The target is 3-oxoacyl-[acyl-carrier-protein] reductase FabG from Rhizoctonia solani.

Target sequence: MTRVAIITGAGRGIGETVAYKLSSDGVDVALADLPNKQDTLEQIVKAIEAKGRKAIALSCDVSKEDEVKDMVKTTVDTFGGLDIMVANAGIMGYAPILELSDEMLDRFITVNLKGVLYCYRAAAAQMIKQGRGGRIIGASSIYGIQGAINATGYCISKFGVRALTQTAALEWGQHNITVNAYAPGFIDTPLAAESGGGSHGENFLPLLHNCGLKRIGQPEEVASMVGFLASEGASYVTGGLTFAEVAS

Starting minibinder, 89 residues: MDDDEINPALSNMEVPREALEKFLKDLKEYVRNHPEEAKYFKLMIEVLEELLSSGKLTMKKVRETVRARLGPENYSLVKGTIRRYILLR

A model of the two together, with the target as the first chain:
Amino acid sequence: MTRVAIITGAGRGIGETVAYKLSSDGVDVALADLPNKQDTLEQIVKAIEAKGRKAIALSCDVSKEDEVKDMVKTTVDTFGGLDIMVANAGIMGYAPILELSDEMLDRFITVNLKGVLYCYRAAAAQMIKQGRGGRIIGASSIYGIQGAINATGYCISKFGVRALTQTAALEWGQHNITVNAYAPGFIDTPLAAESGGGSHGENFLPLLHNCGLKRIGQPEEVASMVGFLASEGASYVTGGLTFAEVAS
Amino acid sequence: MDDDEINPALSNMEVPREALEKFLKDLKEYVRNHPEEAKYFKLMIEVLEELLSSGKLTMKKVRETVRARLGPENYSLVKGTIRRYILLR
């Protein structure tokens, strides 16, 4: 039976690379992002279909739980089930604590934390009903492990993903559902560029020492770890947070 | 702080070696099926092999070795795997 995955934030960066990785592993993929990313998602779908694999593009704002539920329903209606949830959608931004508005903080919490919660919850409900287990994978960050100057809202949301992942793993292990998160450092992505990292994250190089990192990572490193966490053999790997940057 | 750091009984608890053997087996099988990705898992496999080659294996030994070689995040993964194995036996 062909396994089915949802990837949120699939229109670029890590999410896009995870979509290609899971598809190359034989998984049918539902690619979700915001309405303004749908043209990009359709290009990714065409690339996957050109390789003989199945994919669909979906519009979903993960901050809205009814849209997350609809995303899962549409995926199930299209592919017959759900086996892997990659809750990758997120935002990044910076403000000193004294300048961090309630609106900015609410935005980080709503997208990066509640969005992941909604994806976890909707996926688990479907997987429990299916009775065959599943793989739930969320997006934390190295800033979900340690604080950083001017990153309070982001850090709070990513620490929250770590807590949620641990709790969900304990609650859903009885259903053969594993729940893990990846915690990327500085990865060469459009999000990093938009966050002041430079075109390839090079402006983050001075920060690597504080994090114990040696280099800017590539999205493929993250996607490889996600591929392992999603694999059928990884049935006992749960409740964890892992770095993508294990190559030396 | 992890509960095995605060609670000496958990810190000194012997790890069922079968939990790490299963994790190592799963990693090796994944790498066998994805040889171009082997470099991303090499250090984790080495650390698990080193732990399994040692004598009595406690949560303290696992914590100290994994944190030093792989970082605290990967200890979280290894610990979660051990807990899942114990709970599902």

All structures and binding effects below are predictions from computer-generated complexes, not measurements.

## Step 1: E37K/Y40E

E37K/Y40E is strongly disfavored by the calculation relative to the starting design, which remains the template, the best design so far. Binder E37 forms a salt bridge with target K21 and a hydrogen bond with S224, while binder Y40 rests against target E221 and S224. The variant cannot be placed reliably. Either change could bring like charges together, lysine near K21 or glutamate near E221, but their effects are not separated.

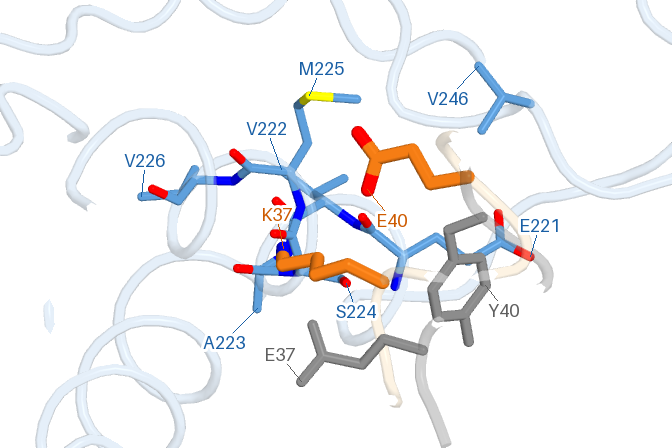
E37K/Y40E overlaid on the template's pose near target E221, S224 and M225, with old side chains gray, new ones orange and target residues blue. These views use one predicted model apiece and draw its polar contacts as dashes; the text goes by what most predictions agree on, which may be fewer bonds.

## Step 2: H34R/Y40I

H34R/Y40I comes out far behind the template in the prediction. It replaces the binder's loop histidine, which hydrogen bonds to target D25, and removes the aromatic ring covering target E221 and S224. No dependable binding geometry emerges, and either change or both could be responsible.

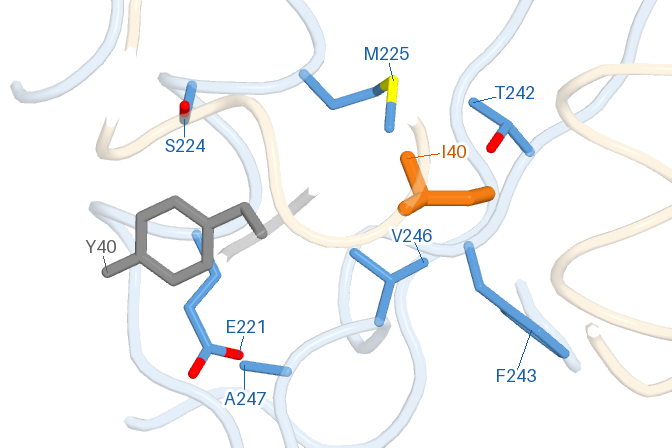
Y40I overlaid on the template's pose near target E221, S224 and M225.

## Step 3: H34Q

H34Q is predicted to weaken binding greatly. Glutamine could in principle replace the hydrogen bond from binder H34 to target D25, yet the variant's position on the target is uncertain. This suggests that the shape of the imidazole ring matters along with its polarity.

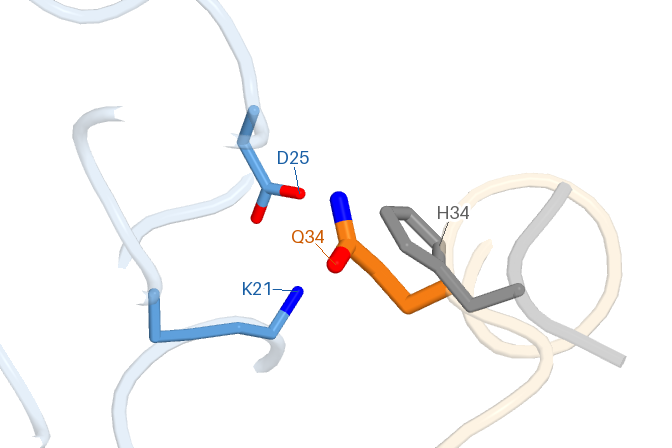
H34Q superimposed on the template's pose beside target K21 and D25.

## Step 4: L77W

L77W leaves predicted binding about the same and is not retained. Leucine in binder helix 5 contacts target V237 and G240. Tryptophan keeps V237 and reaches M225, F228, L229 and T242, while binder E73 loses its contact with target T242. This largely nonpolar patch seems to accommodate a bigger residue without rewarding it.

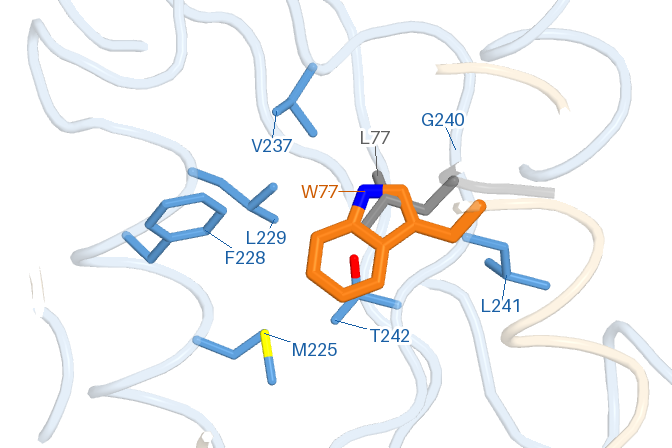
L77W among target M225, F228, L229, V237, G240 and T242.

## Step 5: H34D

The H34D variant is expected to be a much weaker binder than the template. It yields no reliable complex. Aspartate in place of binder H34 would put a negative charge beside target D25, plausibly turning a hydrogen bond into repulsion. Neutral glutamine also fares badly, however, so loss of the histidine itself is the simpler explanation.

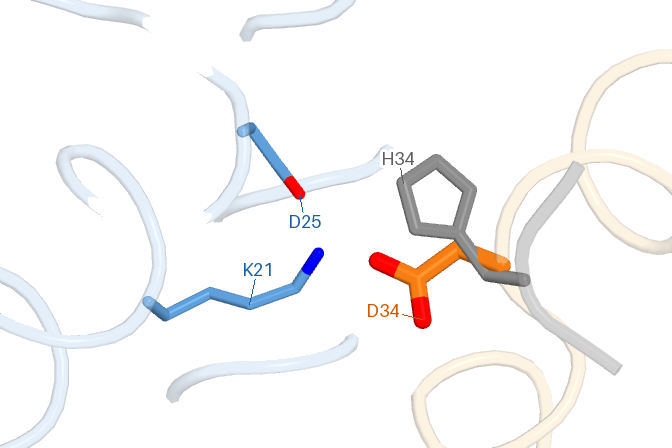
H34D superimposed on the template's pose beside target K21 and D25.

## Step 6: D26G

D26G is favored by the calculation and becomes the template. Aspartate in binder helix 2 lies against target G233, whereas glycine only grazes G233 and F228. Elsewhere, binder H34 gains packing against target D25, and binder T81 against target V237. Removing a charged side chain from a tight spot may let the surrounding surfaces settle together.

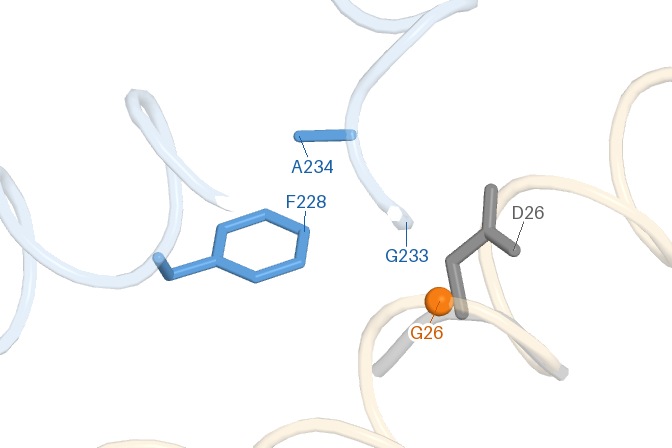
D26G next to target F228, G233 and A234.

## Step 7: E73K/R84N

E73K/R84N comes out ahead in the prediction, and both changes are carried forward. At binder position 73, lysine keeps target I145 and F243 and exchanges T242 for I142, nonpolar neighbors that may suit its long aliphatic stem. At binder position 84, asparagine still touches target T238 but gives up arginine's contact with Y236 and hydrogen bond to the S235 backbone.

Binder K22 also gains a hydrogen bond to target Y236, binder Y85 loses contact with that tyrosine, and binder L87 meets target L170. This step alone cannot divide the credit between the changes.

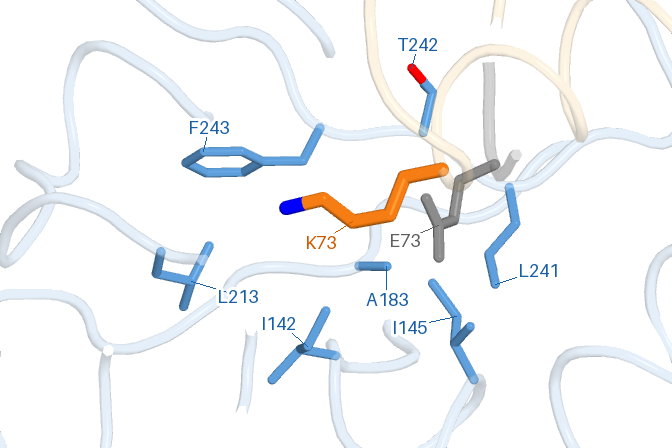
E73K near target I142, I145, T242 and F243.

## Step 8: M44W

M44W is predicted to boost binding and joins the template. Methionine in binder helix 3 makes no consistent target contact, but tryptophan reaches target M225, probably burying more nonpolar surface with its broad ring. Binder N74 also gains a hydrogen bond to the target F243 backbone, while binder E37 loses its packing against target S224.

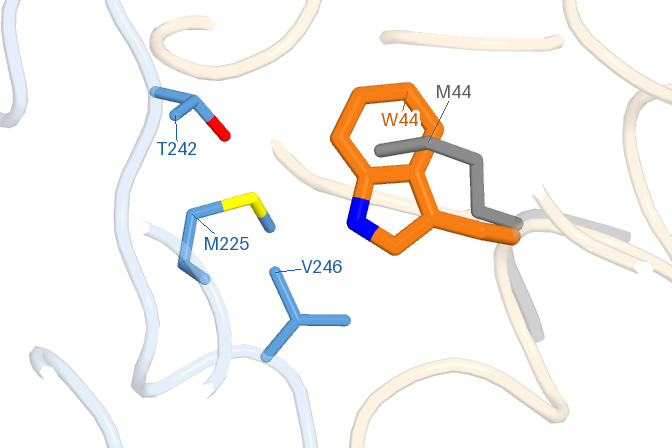
M44W with target M225, T242 and V246.

## Step 9: L27W

L27W is predicted to diminish binding sharply. Binder L27 sits against target F228, and tryptophan keeps that contact while adding M225. Binder N84 gains a hydrogen bond to the target T238 backbone, but binder F23 loses contact with target F228. The larger ring may disturb the close fit around F228 enough to outweigh the additions.

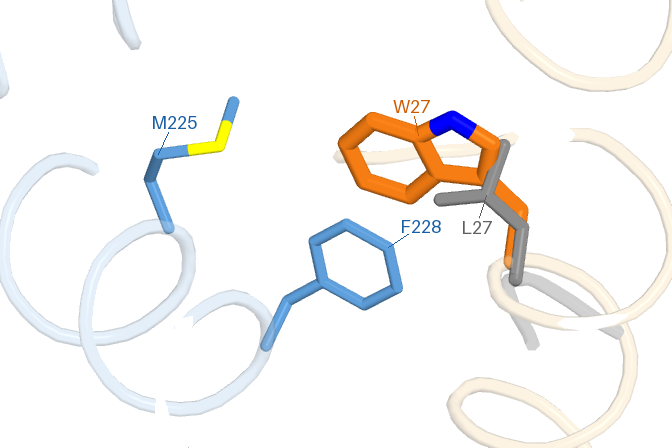
L27W beside target M225 and F228.

## Step 10: N74V

The calculation strongly disfavors N74V. Binder N74 hydrogen bonds to target T242 and the F243 backbone; valine's side chain cannot, and only brushes them. The backbone hydrogen bond between binder L77 and target L241 also disappears. In binder helix 3, E37 gains and F41 loses packing against target S224, and Y40 reaches target M225 and V246. These shifts apparently cannot replace the polar anchoring along the target loop.

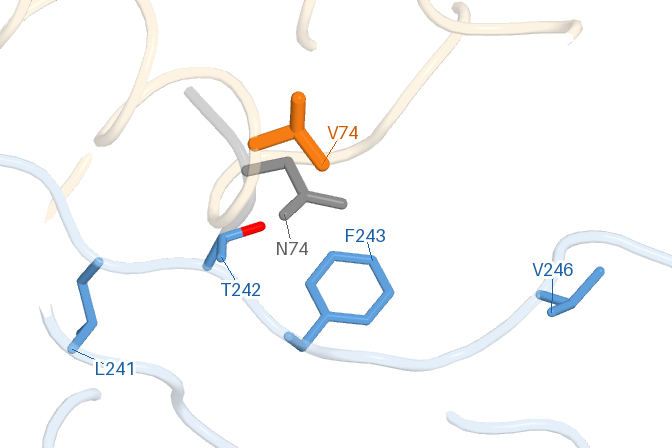
N74V near target L241, T242, F243 and V246.

## Step 11: E37R

With E37R, the design falls far behind the template in the prediction. Binder E37 pairs with target K21 and hydrogen bonds to S224, although it also lies near the like-charged target D25. The arginine variant has no trustworthy placement. Together with the lysine in step 1, this suggests that complementing K21 matters more than avoiding D25.

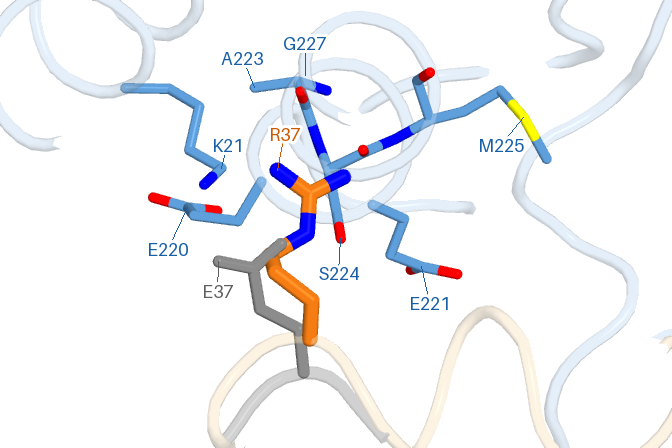
E37R overlaid on the template's pose near target K21, E220, E221 and S224.

## Step 12: F41Y

F41Y comes out roughly level in the prediction, so the template keeps phenylalanine. Both rings contact target M225 and F228, and tyrosine adds hydrogen bonds to target S224 and to the backbones of S224 and M225. Binder E37 regains packing against S224 and is no longer close to target D25, but binder W44 loses M225. That loss, or the cost of burying a hydroxyl, may cancel the gains.

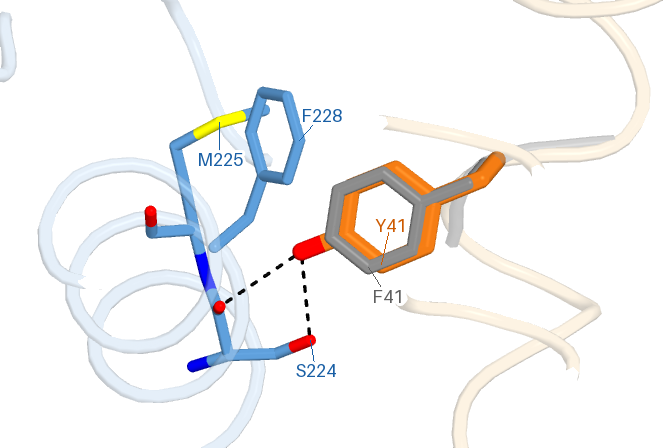
F41Y with target S224, M225 and F228.

## Step 13: S76D

The S76D variant is expected to be a stronger binder and becomes the template. Serine in binder helix 5 touches target L241 and hydrogen bonds to its backbone. Aspartate preserves both interactions and adds a salt bridge with target R162, the likely source of the improvement.

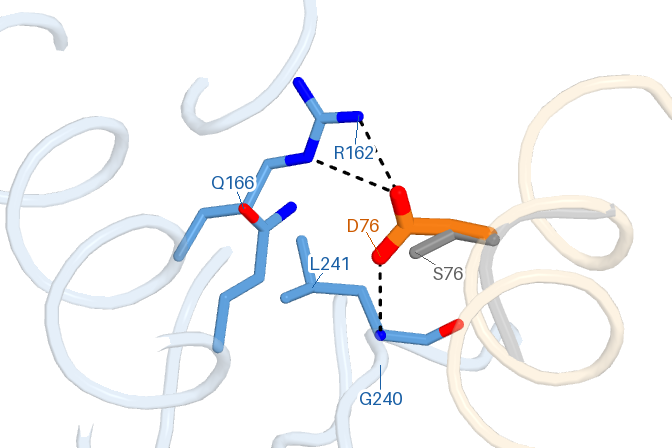
S76D near target R162, Q166, G240 and L241.

## Step 14: N84R

N84R, which restores the starting residue, is predicted to weaken binding and is not kept. Binder N84 contacts target A169 and T238, whereas arginine contacts G173 and T238, and binder Y85 returns to target Y236. The contacts do not clearly explain the decline. The result does suggest that R84N contributes in step 7, leaving the separate effect of E73K unknown.

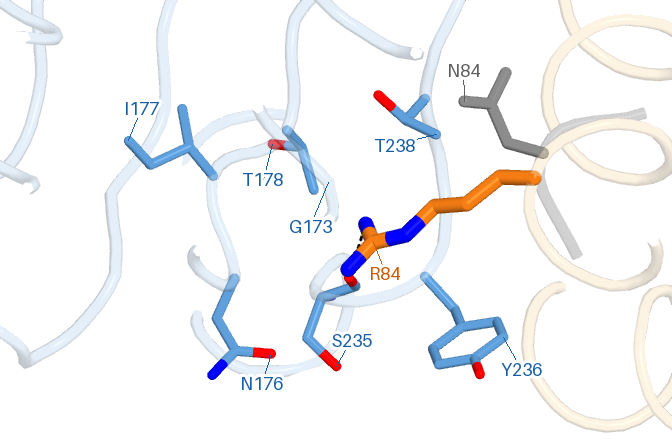
N84R near target G173, S235, Y236 and T238.

## Step 15: G26Y

G26Y is heavily disfavored by the calculation. Binder G26 makes only glancing contact with target F228 and G233, and the tyrosine variant finds no well-defined binding position. The order of glycine, then aspartate, then tyrosine suggests that there is little room for a side chain here.

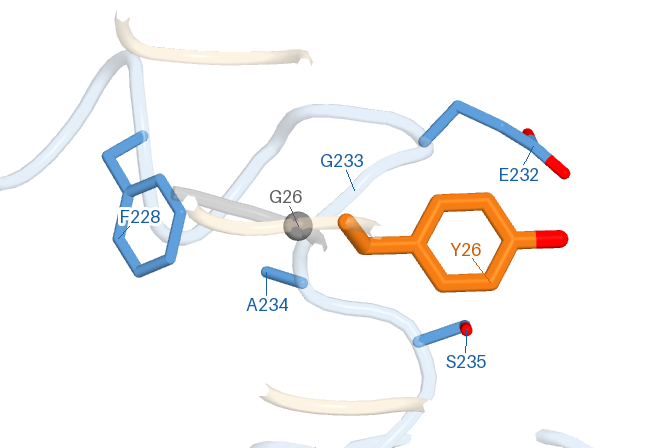
G26Y overlaid on the template's pose near target F228, E232 and G233.

## The resulting design

The best design in the series is that of step 13. It carries D26G/M44W/E73K/S76D/R84N and is expected to be a much stronger binder than the starting design, with a confidently modelled interface.

Final sequence: MDDDEINPALSNMEVPREALEKFLKGLKEYVRNHPEEAKYFKLWIEVLEELLSSGKLTMKKVRETVRARLGPKNYDLVKGTIRNYILLR

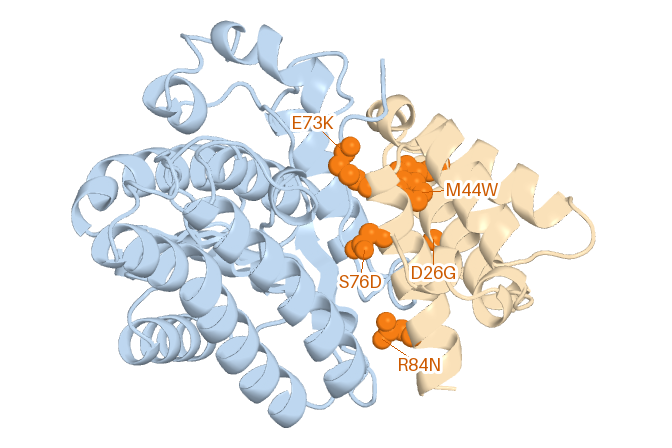
The whole final complex, with the target pale blue, the binder pale orange and side chains that differ from the start as orange spheres.

## What the target favors

The predictions favor a nonpolar core in which binder F23, L27, Y30, F41, W44 and L77 cover target M225, F228 and V237. A large aromatic helps at binder position 44, where it creates a contact. Extra bulk brings no gain at 77 and is strongly disfavored at 27, while a hydroxyl at 41 makes little difference. Position 26 does best as glycine.

Beside this core, the predictions favor binder histidine 34 facing target D25 and an acidic residue at 37 facing target K21. Binder Y40 covers target E221 and S224, though it is never changed alone, and binder K22 engages target Y236.

Along binder helix 5, the preferred residues are short and polar: N74 to hydrogen bond with target T242 and F243, D76 to pair with target R162, and asparagine rather than arginine at 84. Binder K73 fits against target I142, I145 and F243, with its own contribution unresolved.

The changes to avoid, according to the predictions, are large rings at binder positions 26 and 27, replacement of H34, a positive charge at 37, and loss of the hydrogen-bonding side chain at 74.